The target was a YgjP-like metallopeptidase domain-containing protein from the Parcubacteria group.

Target sequence: MNMKRRKRFCNSYKELAINFADNRIKYFNSFYNFKINRIAIKNTSTRWGSCSSKKNLNFNYKIIFLKPKLADYLIVHELCHLGELNHSKRFWALVKQTIPDYGIINKELRRIPVKNV

Starting minibinder sequence: NEEEESEEIKEELMEILLNLDSWDLSDKLFKKAVVMIQKVQFALEESENNDPKKNKKVRKIAKKLLKVLRRLKKGGDQEEGEEEIEELEEELQ

Structure prediction before any mutation:
């Protein structure tokens, strides 16, 4: 990976990532109907995504480089935090509604640290 | 076998996507290429076990996309590449 190359295209990456996230959130949220305050793209070395108590969803721009199933799982994971902030049984029941094989996908994603993409 | 072909296509598209920002592409063409790769990857995954006829159509589109991308990697005409990707995007619909 060329760090200089990625810095050079930063605005392009943010544009691509926000458009991708917006599209997939609209699709999945049609099943959940959560209220979303804000969607933002981040460039951190450690996190794929997050959800705040203020209903702000954050995604790493590198989601555009993930296989479809991994990217969709990340989207649904953060979206479902709008219904349950903790990783409780209730949280996973929400995820299972649209991604029934989430356990396998989660294991695969954990093998892909953000810094390695 | 159709499943092996689909996997080989997805693997090559992913390798291209991961390295695309190192190619000497205009910003417009880079964005079009990323979006089109994503659309094809999603279409392949949606169709491969549920709709064999659509999967075959998507695989044909994907192979054409790969030819365009390989030519662009070698320094092919970028305006022509943009037009070809736009035509393939229309065909994918």
């Amino acid at each position: 990976m060329n760090m200089k190359r990625r810095k050079r295209f930063c605005n392009s990456y943010k544009e691509l990532a926000i458009n991708f996230a917006d599209n997939r959130i609209k699709y999945f949220n049609s099943f959940y109907n959560f209220k979303i305050n804000r969607i933002a793209i981040k460039n951190t070395s450690t996190r794929w995504g997050s959800c705040s108590s203020k209903k702000n969803l954050n995604f790493n721009y590198k989601i555009i480089f993930l296989k479809p199933k991994l990217a969709d799982y990340l989207i649904v994971h953060e979206l479902c935090h709008l219904g349950e902030l903790n990783h409780s049984k209730r949280f996973w029941a929400l995820v299972k509604q649209t991604i029934p094989d989430y356990g396998i996908i989660n294991k695969e994603l954990r093998r892909i640290p953000v810094k390695n993409v | 076998n159709e499943e092996e072909e689909s996997e080989e296509i997805k693997e090559e598209l992913m390798e291209i996507l991961l390295n695309l920002d190192s190619w000497d592409l205009s910003d417009k063409l880079f964005k079009k290429a990323v979006v089109m790769i994503q659309k094809v990857q999603f279409a392949l995954e949606e169709s491969e076990n549920n709709d064999p006829k659509k999967n075959k159509k998507v695989r044909k589109i994907a192979k054409k996309l790969l030819k365009v991308l390989r030519r662009l990697k070698k320094g092919g005409d970028q305006e022509e590449g943009e037009e070809e990707i736009e035509e393939l995007e229309e065909e994918l619909q």

All structures and binding effects here were computed, and experiments might show otherwise.

The first candidate carried F30M+F42L, both in the binder's second helix. F30 had rested against target Y13 and L16, and F42 against target F20, R24, P68 and D72. Predicted binding was much weaker, so the starting sequence remained the working design. No reliable bound arrangement emerged, leaving no contacts to show which mutation was responsible.

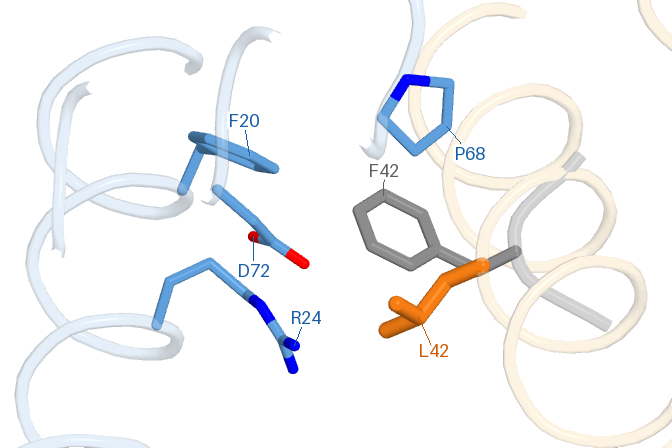
F42L beside target F20, R24, P68 and D72, with the old side chain in gray, the new one in orange and target residues in blue. In every panel, a dashed line is a polar contact in that particular model; the text goes by what most predictions agree on, which may be fewer bonds.

D27E+F30M paired the same methionine with a longer acid in helix 2, where D27 had hydrogen-bonded to target S12. Computed binding went up sharply, and this became the working design. E27 kept the hydrogen bond and lay against target F9 and S12, while M30 touched F9 and Y13 but not L16. The new coverage of F9 may have helped. Since F30M was present in both candidates, F42L became the likelier cause of the earlier drop.

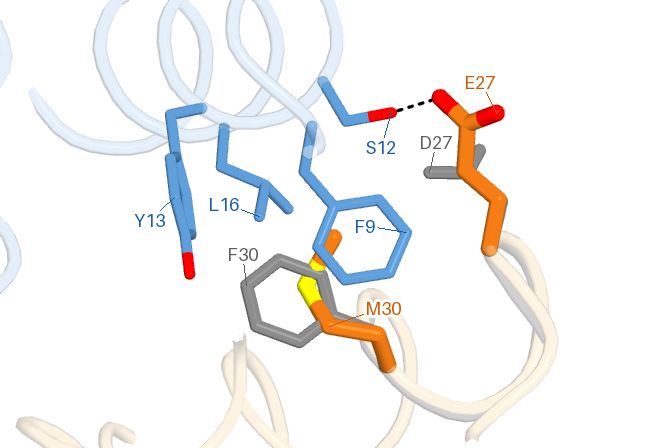
D27E+F30M with target F9, S12, Y13 and L16.

F42Y added a hydroxyl to the binder ring that sat among target F20, R24, P68 and D72. It was predicted to improve binding and was carried forward. The tyrosine kept those neighbors and formed a hydrogen bond to D72. It probably suited this mixed surface by offering a polar tip to the carboxylate while preserving the ring's nonpolar packing.

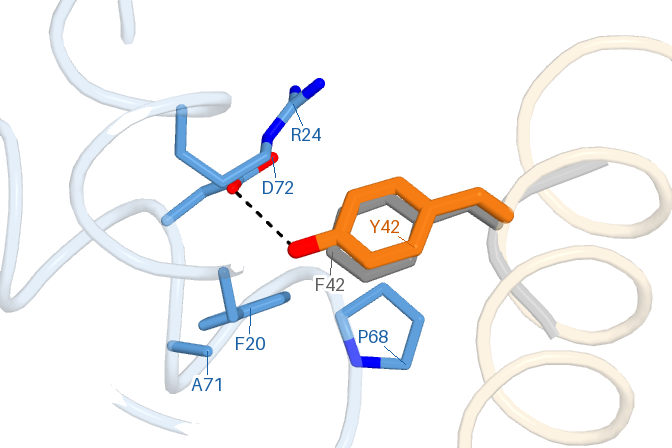
F42Y among target F20, R24, P68, A71 and D72.

In helix 1, L17A shortened a side chain that leaned on target F65. Predicted binding was weaker, and the leucine stayed. Alanine still touched F65 but presumably covered less of it. Binder L18 and D21 also lost backbone hydrogen bonds to target R6 and R8, while binder E11 gained a salt bridge to target K67 but came near the like charge of target E108.

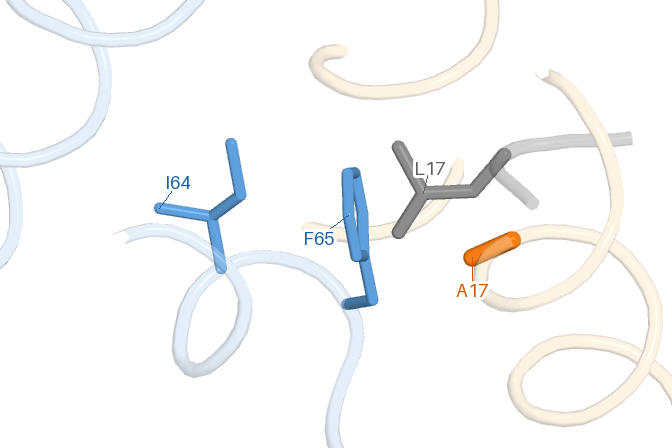
L17A next to target I64 and F65.

The next candidate, E27S, replaced the glutamate that contacted target F9 and hydrogen-bonded to S12. It was predicted to impair binding and was set aside. Serine kept the hydrogen bond without packing against either residue, and several polar links to target R6 and R8 disappeared. Aspartate, glutamate and serine had all bonded to S12, so any advantage of glutamate probably lay in its longer reach.

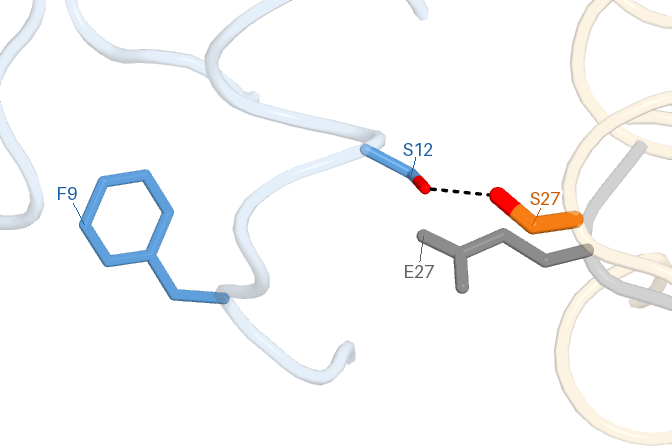
E27S with target F9 and S12.

M30F+V34F placed two aromatic rings on helix 2, where M30 had touched target F9 and Y13, and V34 target L16. Computed binding was about the same, and neither mutation was kept. F30 added target S12 and L16, and F34 spread to target Y13, I64 and F65. The extra packing may have been offset by losses elsewhere, including the links from binder L18 and D21 to target R6.

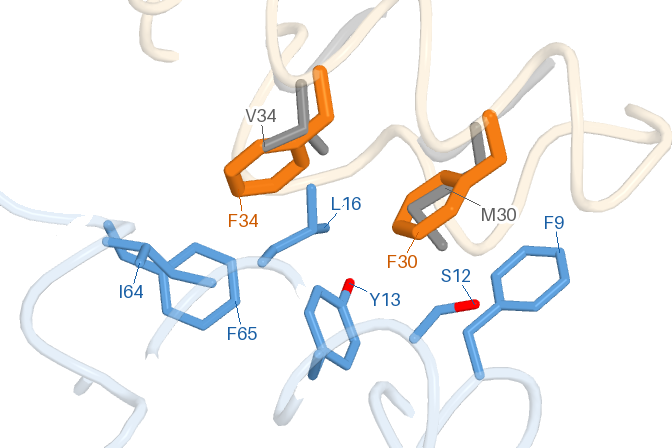
M30F+V34F facing target F9, S12, Y13, L16, I64 and F65.

D24H+Y42F changed a binder loop residue that only grazed target R8 and removed the hydroxyl bonded to target D72. The pair was predicted to diminish binding greatly and was dropped. H24 made no lasting contact, F42 kept its packing without the hydrogen bond, and binder L18 and D21 lost polar links to the target loop at R6 and R8. The fall exceeded the earlier gain from F42Y, suggesting that D24H contributed, although it was not tried alone.

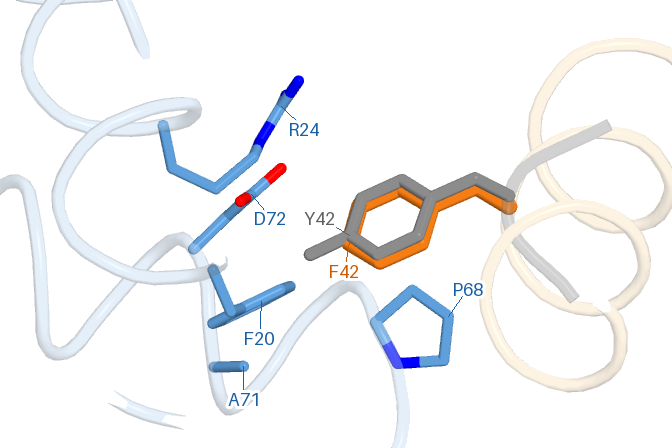
Y42F with target F20, R24, P68, A71 and D72.

L17I+L18Q altered neighboring leucines that both lay against target F65, with L18 also making a backbone hydrogen bond to target R6. Predicted binding hardly changed, so the working design stood. Both new residues kept those contacts, and Q18 added a hydrogen bond to the F65 backbone. Isoleucine probably served much as leucine had, while the glutamine's bond may only have repaid the cost of taking its amide out of water.

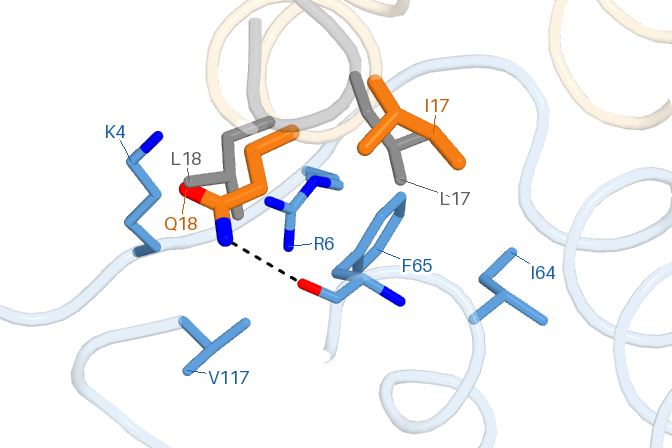
L17I+L18Q near target K4, R6, I64, F65 and V117.

Y42W enlarged the ring that met target F20, R24 and P68 and hydrogen-bonded to D72. Computed binding went down steeply, and tyrosine was retained. The binder could not be placed on the target with confidence, so its contacts were unknown. Tryptophan may have been too bulky for the site, and it lacked tyrosine's hydroxyl.

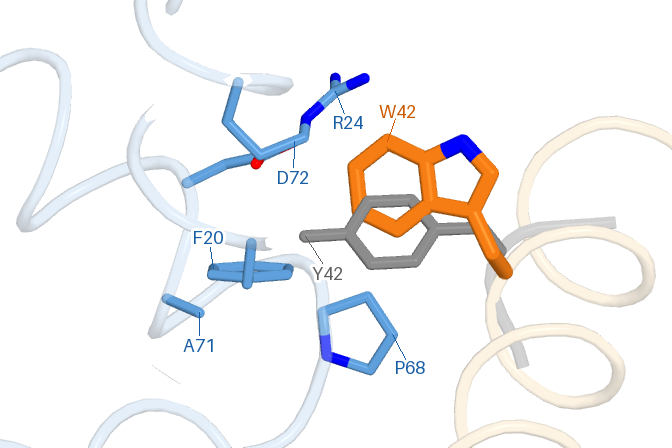
Y42W alongside target F20, R24, P68, A71 and D72.

L17E put an acid in place of the leucine resting on target F65. Predicted binding was far weaker, and the mutation was discarded. Again there was no dependable model of the complex. A plausible reason was the cost of stripping water from a carboxylate to set it against a nonpolar ring.

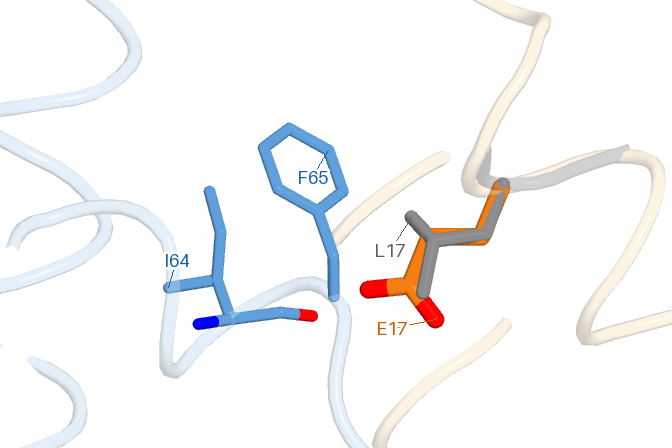
L17E laid onto the earlier design's pose, with target I64 and F65.

A turn earlier in helix 1, M14H replaced a methionine that lay along target K67. It was predicted to boost binding and joined the working design. Histidine kept that contact and hydrogen-bonded to the backbone of target F65, although binder E45 lost touch with target K69. The ring likely helped by satisfying a backbone polar group while still providing a surface for packing.

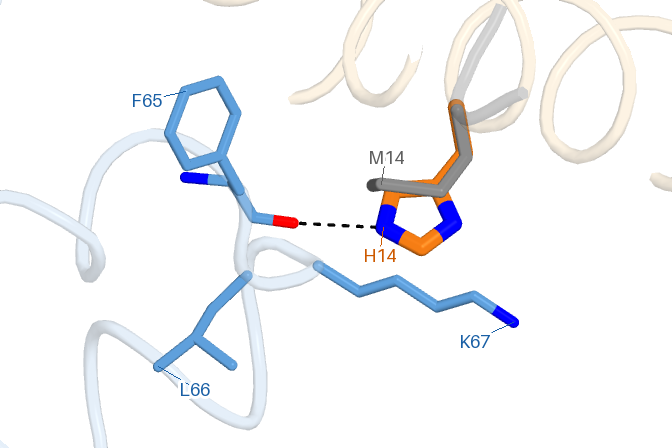
M14H with target F65, L66 and K67.

E11I exchanged a helix 1 glutamate, by then salt-bridged to target K67, for a nonpolar residue. Computed binding stayed roughly level, and E11 was kept. Isoleucine found no consistent partner, while binder L18 and D21 gained contacts with target R5. Either the salt bridge was worth little, as is common for exposed ones, or the new contacts compensated.

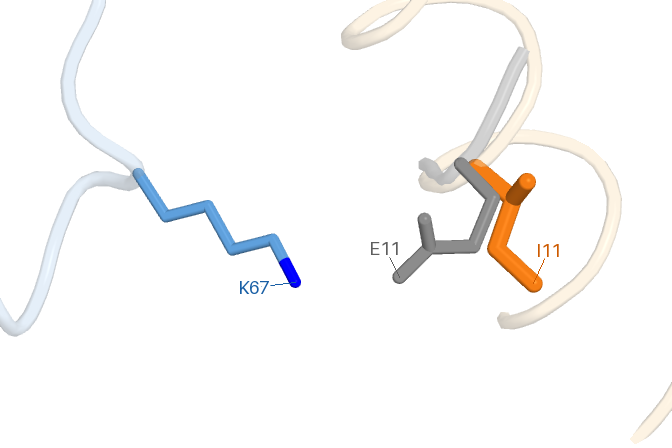
E11I and target K67.

With L17F, an aromatic ring took over the leucine's position against target F65. This was predicted to impair binding severely and was not adopted. F17 reached both I64 and F65 on the target, but binder D21 lost its salt bridge to target R6 and binder Q38 left target F20. The larger side chain may have shifted the binder, gaining a local contact at the expense of more distant ones.

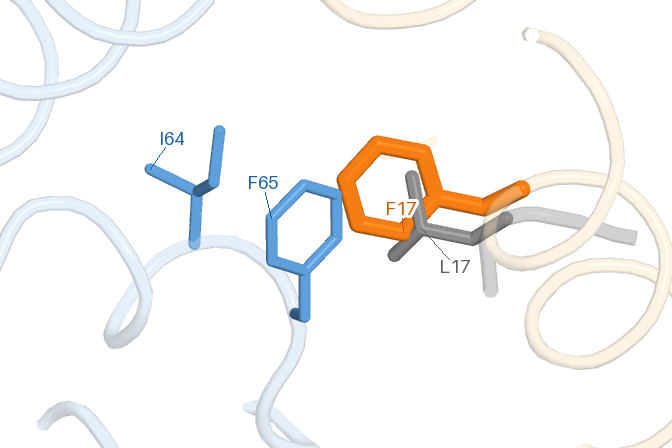
L17F beside target I64 and F65.

E45W changed a helix 2 residue that touched target P68. Predicted binding was essentially unchanged, and the glutamate remained. Tryptophan extended over target P68, K69 and D72, while binder Q38 lost contact with target F20. The added neighbors were charged, so covering them probably brought little hydrophobic benefit.

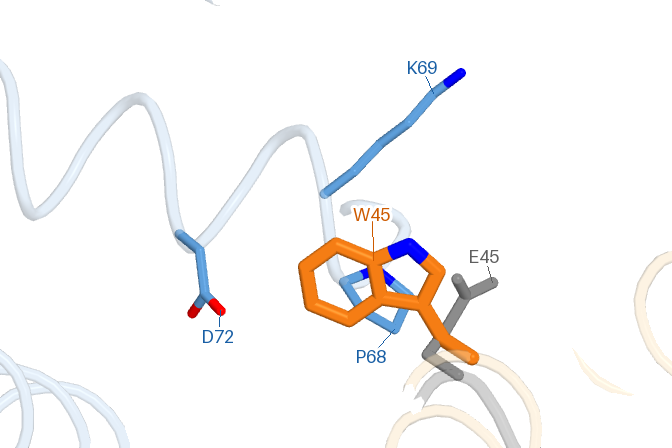
E45W with target P68, K69 and D72.

M30F alone restored the starting residue where methionine touched target F9 and Y13. Computed binding held about steady, and M30 stayed. Phenylalanine additionally met target S12 and L16, and binder D21 regained a hydrogen bond to target Y13. Either nonpolar side chain appeared to serve, which pointed to D27E as the main source of the gain from D27E+F30M, though other positions had changed since.

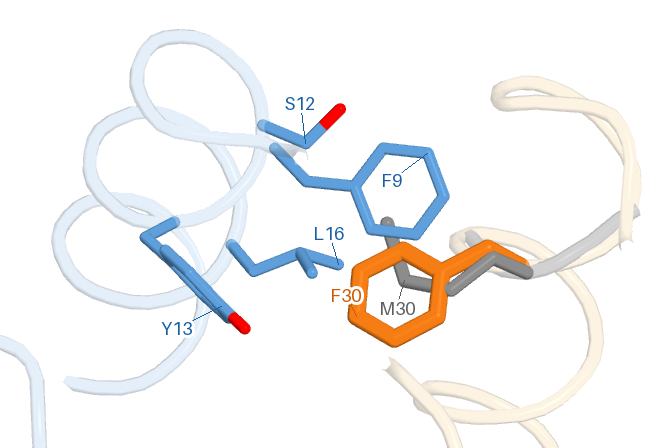
M30F among target F9, S12, Y13 and L16.

L17K+K31G involved both helices. L17 had contacted target F65, while K31 had lain against target S12 and L16 and formed a salt bridge with target E15. Predicted binding was much weaker, and the pair was rejected. K17 still touched F65 and hydrogen-bonded to the backbone of target I64 and L66, but binder H14 lost its bond to F65. G31 merely brushed L16. A partly buried charge, the missing salt bridge and glycine's tendency to loosen helices could each have contributed.

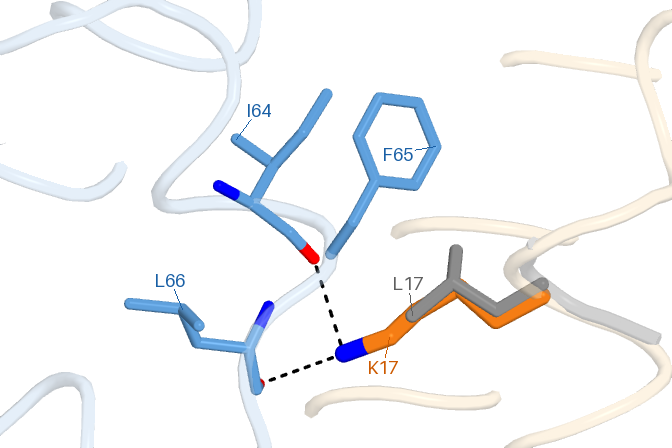
L17K with target I64, F65 and L66.

The best design overall was M14H+D27E+F30M+F42Y, with a confidently modelled interface and far stronger predicted binding than the start.

Its sequence was: NEEEESEEIKEELHEILLNLDSWDLSEKLMKKAVVMIQKVQYALEESENNDPKKNKKVRKIAKKLLKVLRRLKKGGDQEEGEEEIEELEEELQ

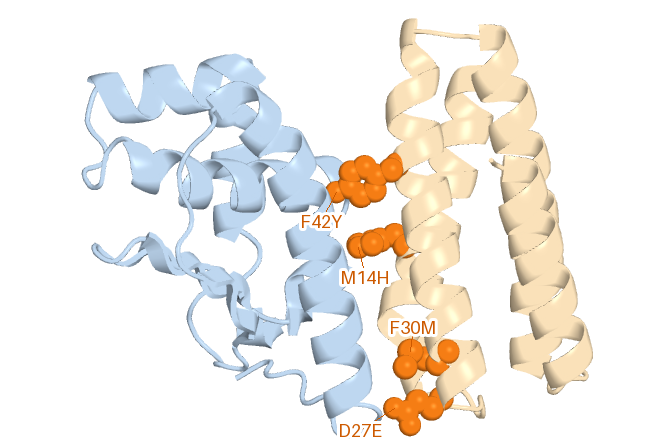
The whole final complex, with the target in pale blue, the binder in pale orange and side chains that differ from the start as orange spheres.

Taken together, the predictions favored moderately sized nonpolar side chains at the target's hydrophobic patches, flanked by residues that could both pack and hydrogen-bond. On binder helix 1, that meant leucine at 17 against target F65, with isoleucine tolerated alongside L18Q, and histidine at 14 reaching the F65 backbone. On helix 2, it meant glutamate at 27 for target F9 and S12, methionine or phenylalanine at 30 for target F9 and Y13, and tyrosine at 42 for target F20, R24, P68 and D72. The best design also retained the salt bridge from binder K31 to target E15, and the links from binder L18 and D21 to the target's R6 and R8 loop, which were often disrupted when predicted binding fell.

The predictions disfavored a small, charged or aromatic residue at binder position 17, serine at 27, and tryptophan or probably leucine at 42. Extra bulk at 34 or 45 brought no net gain in the candidates tried, so a side chain's fit appeared to matter more than how much of the target it touched.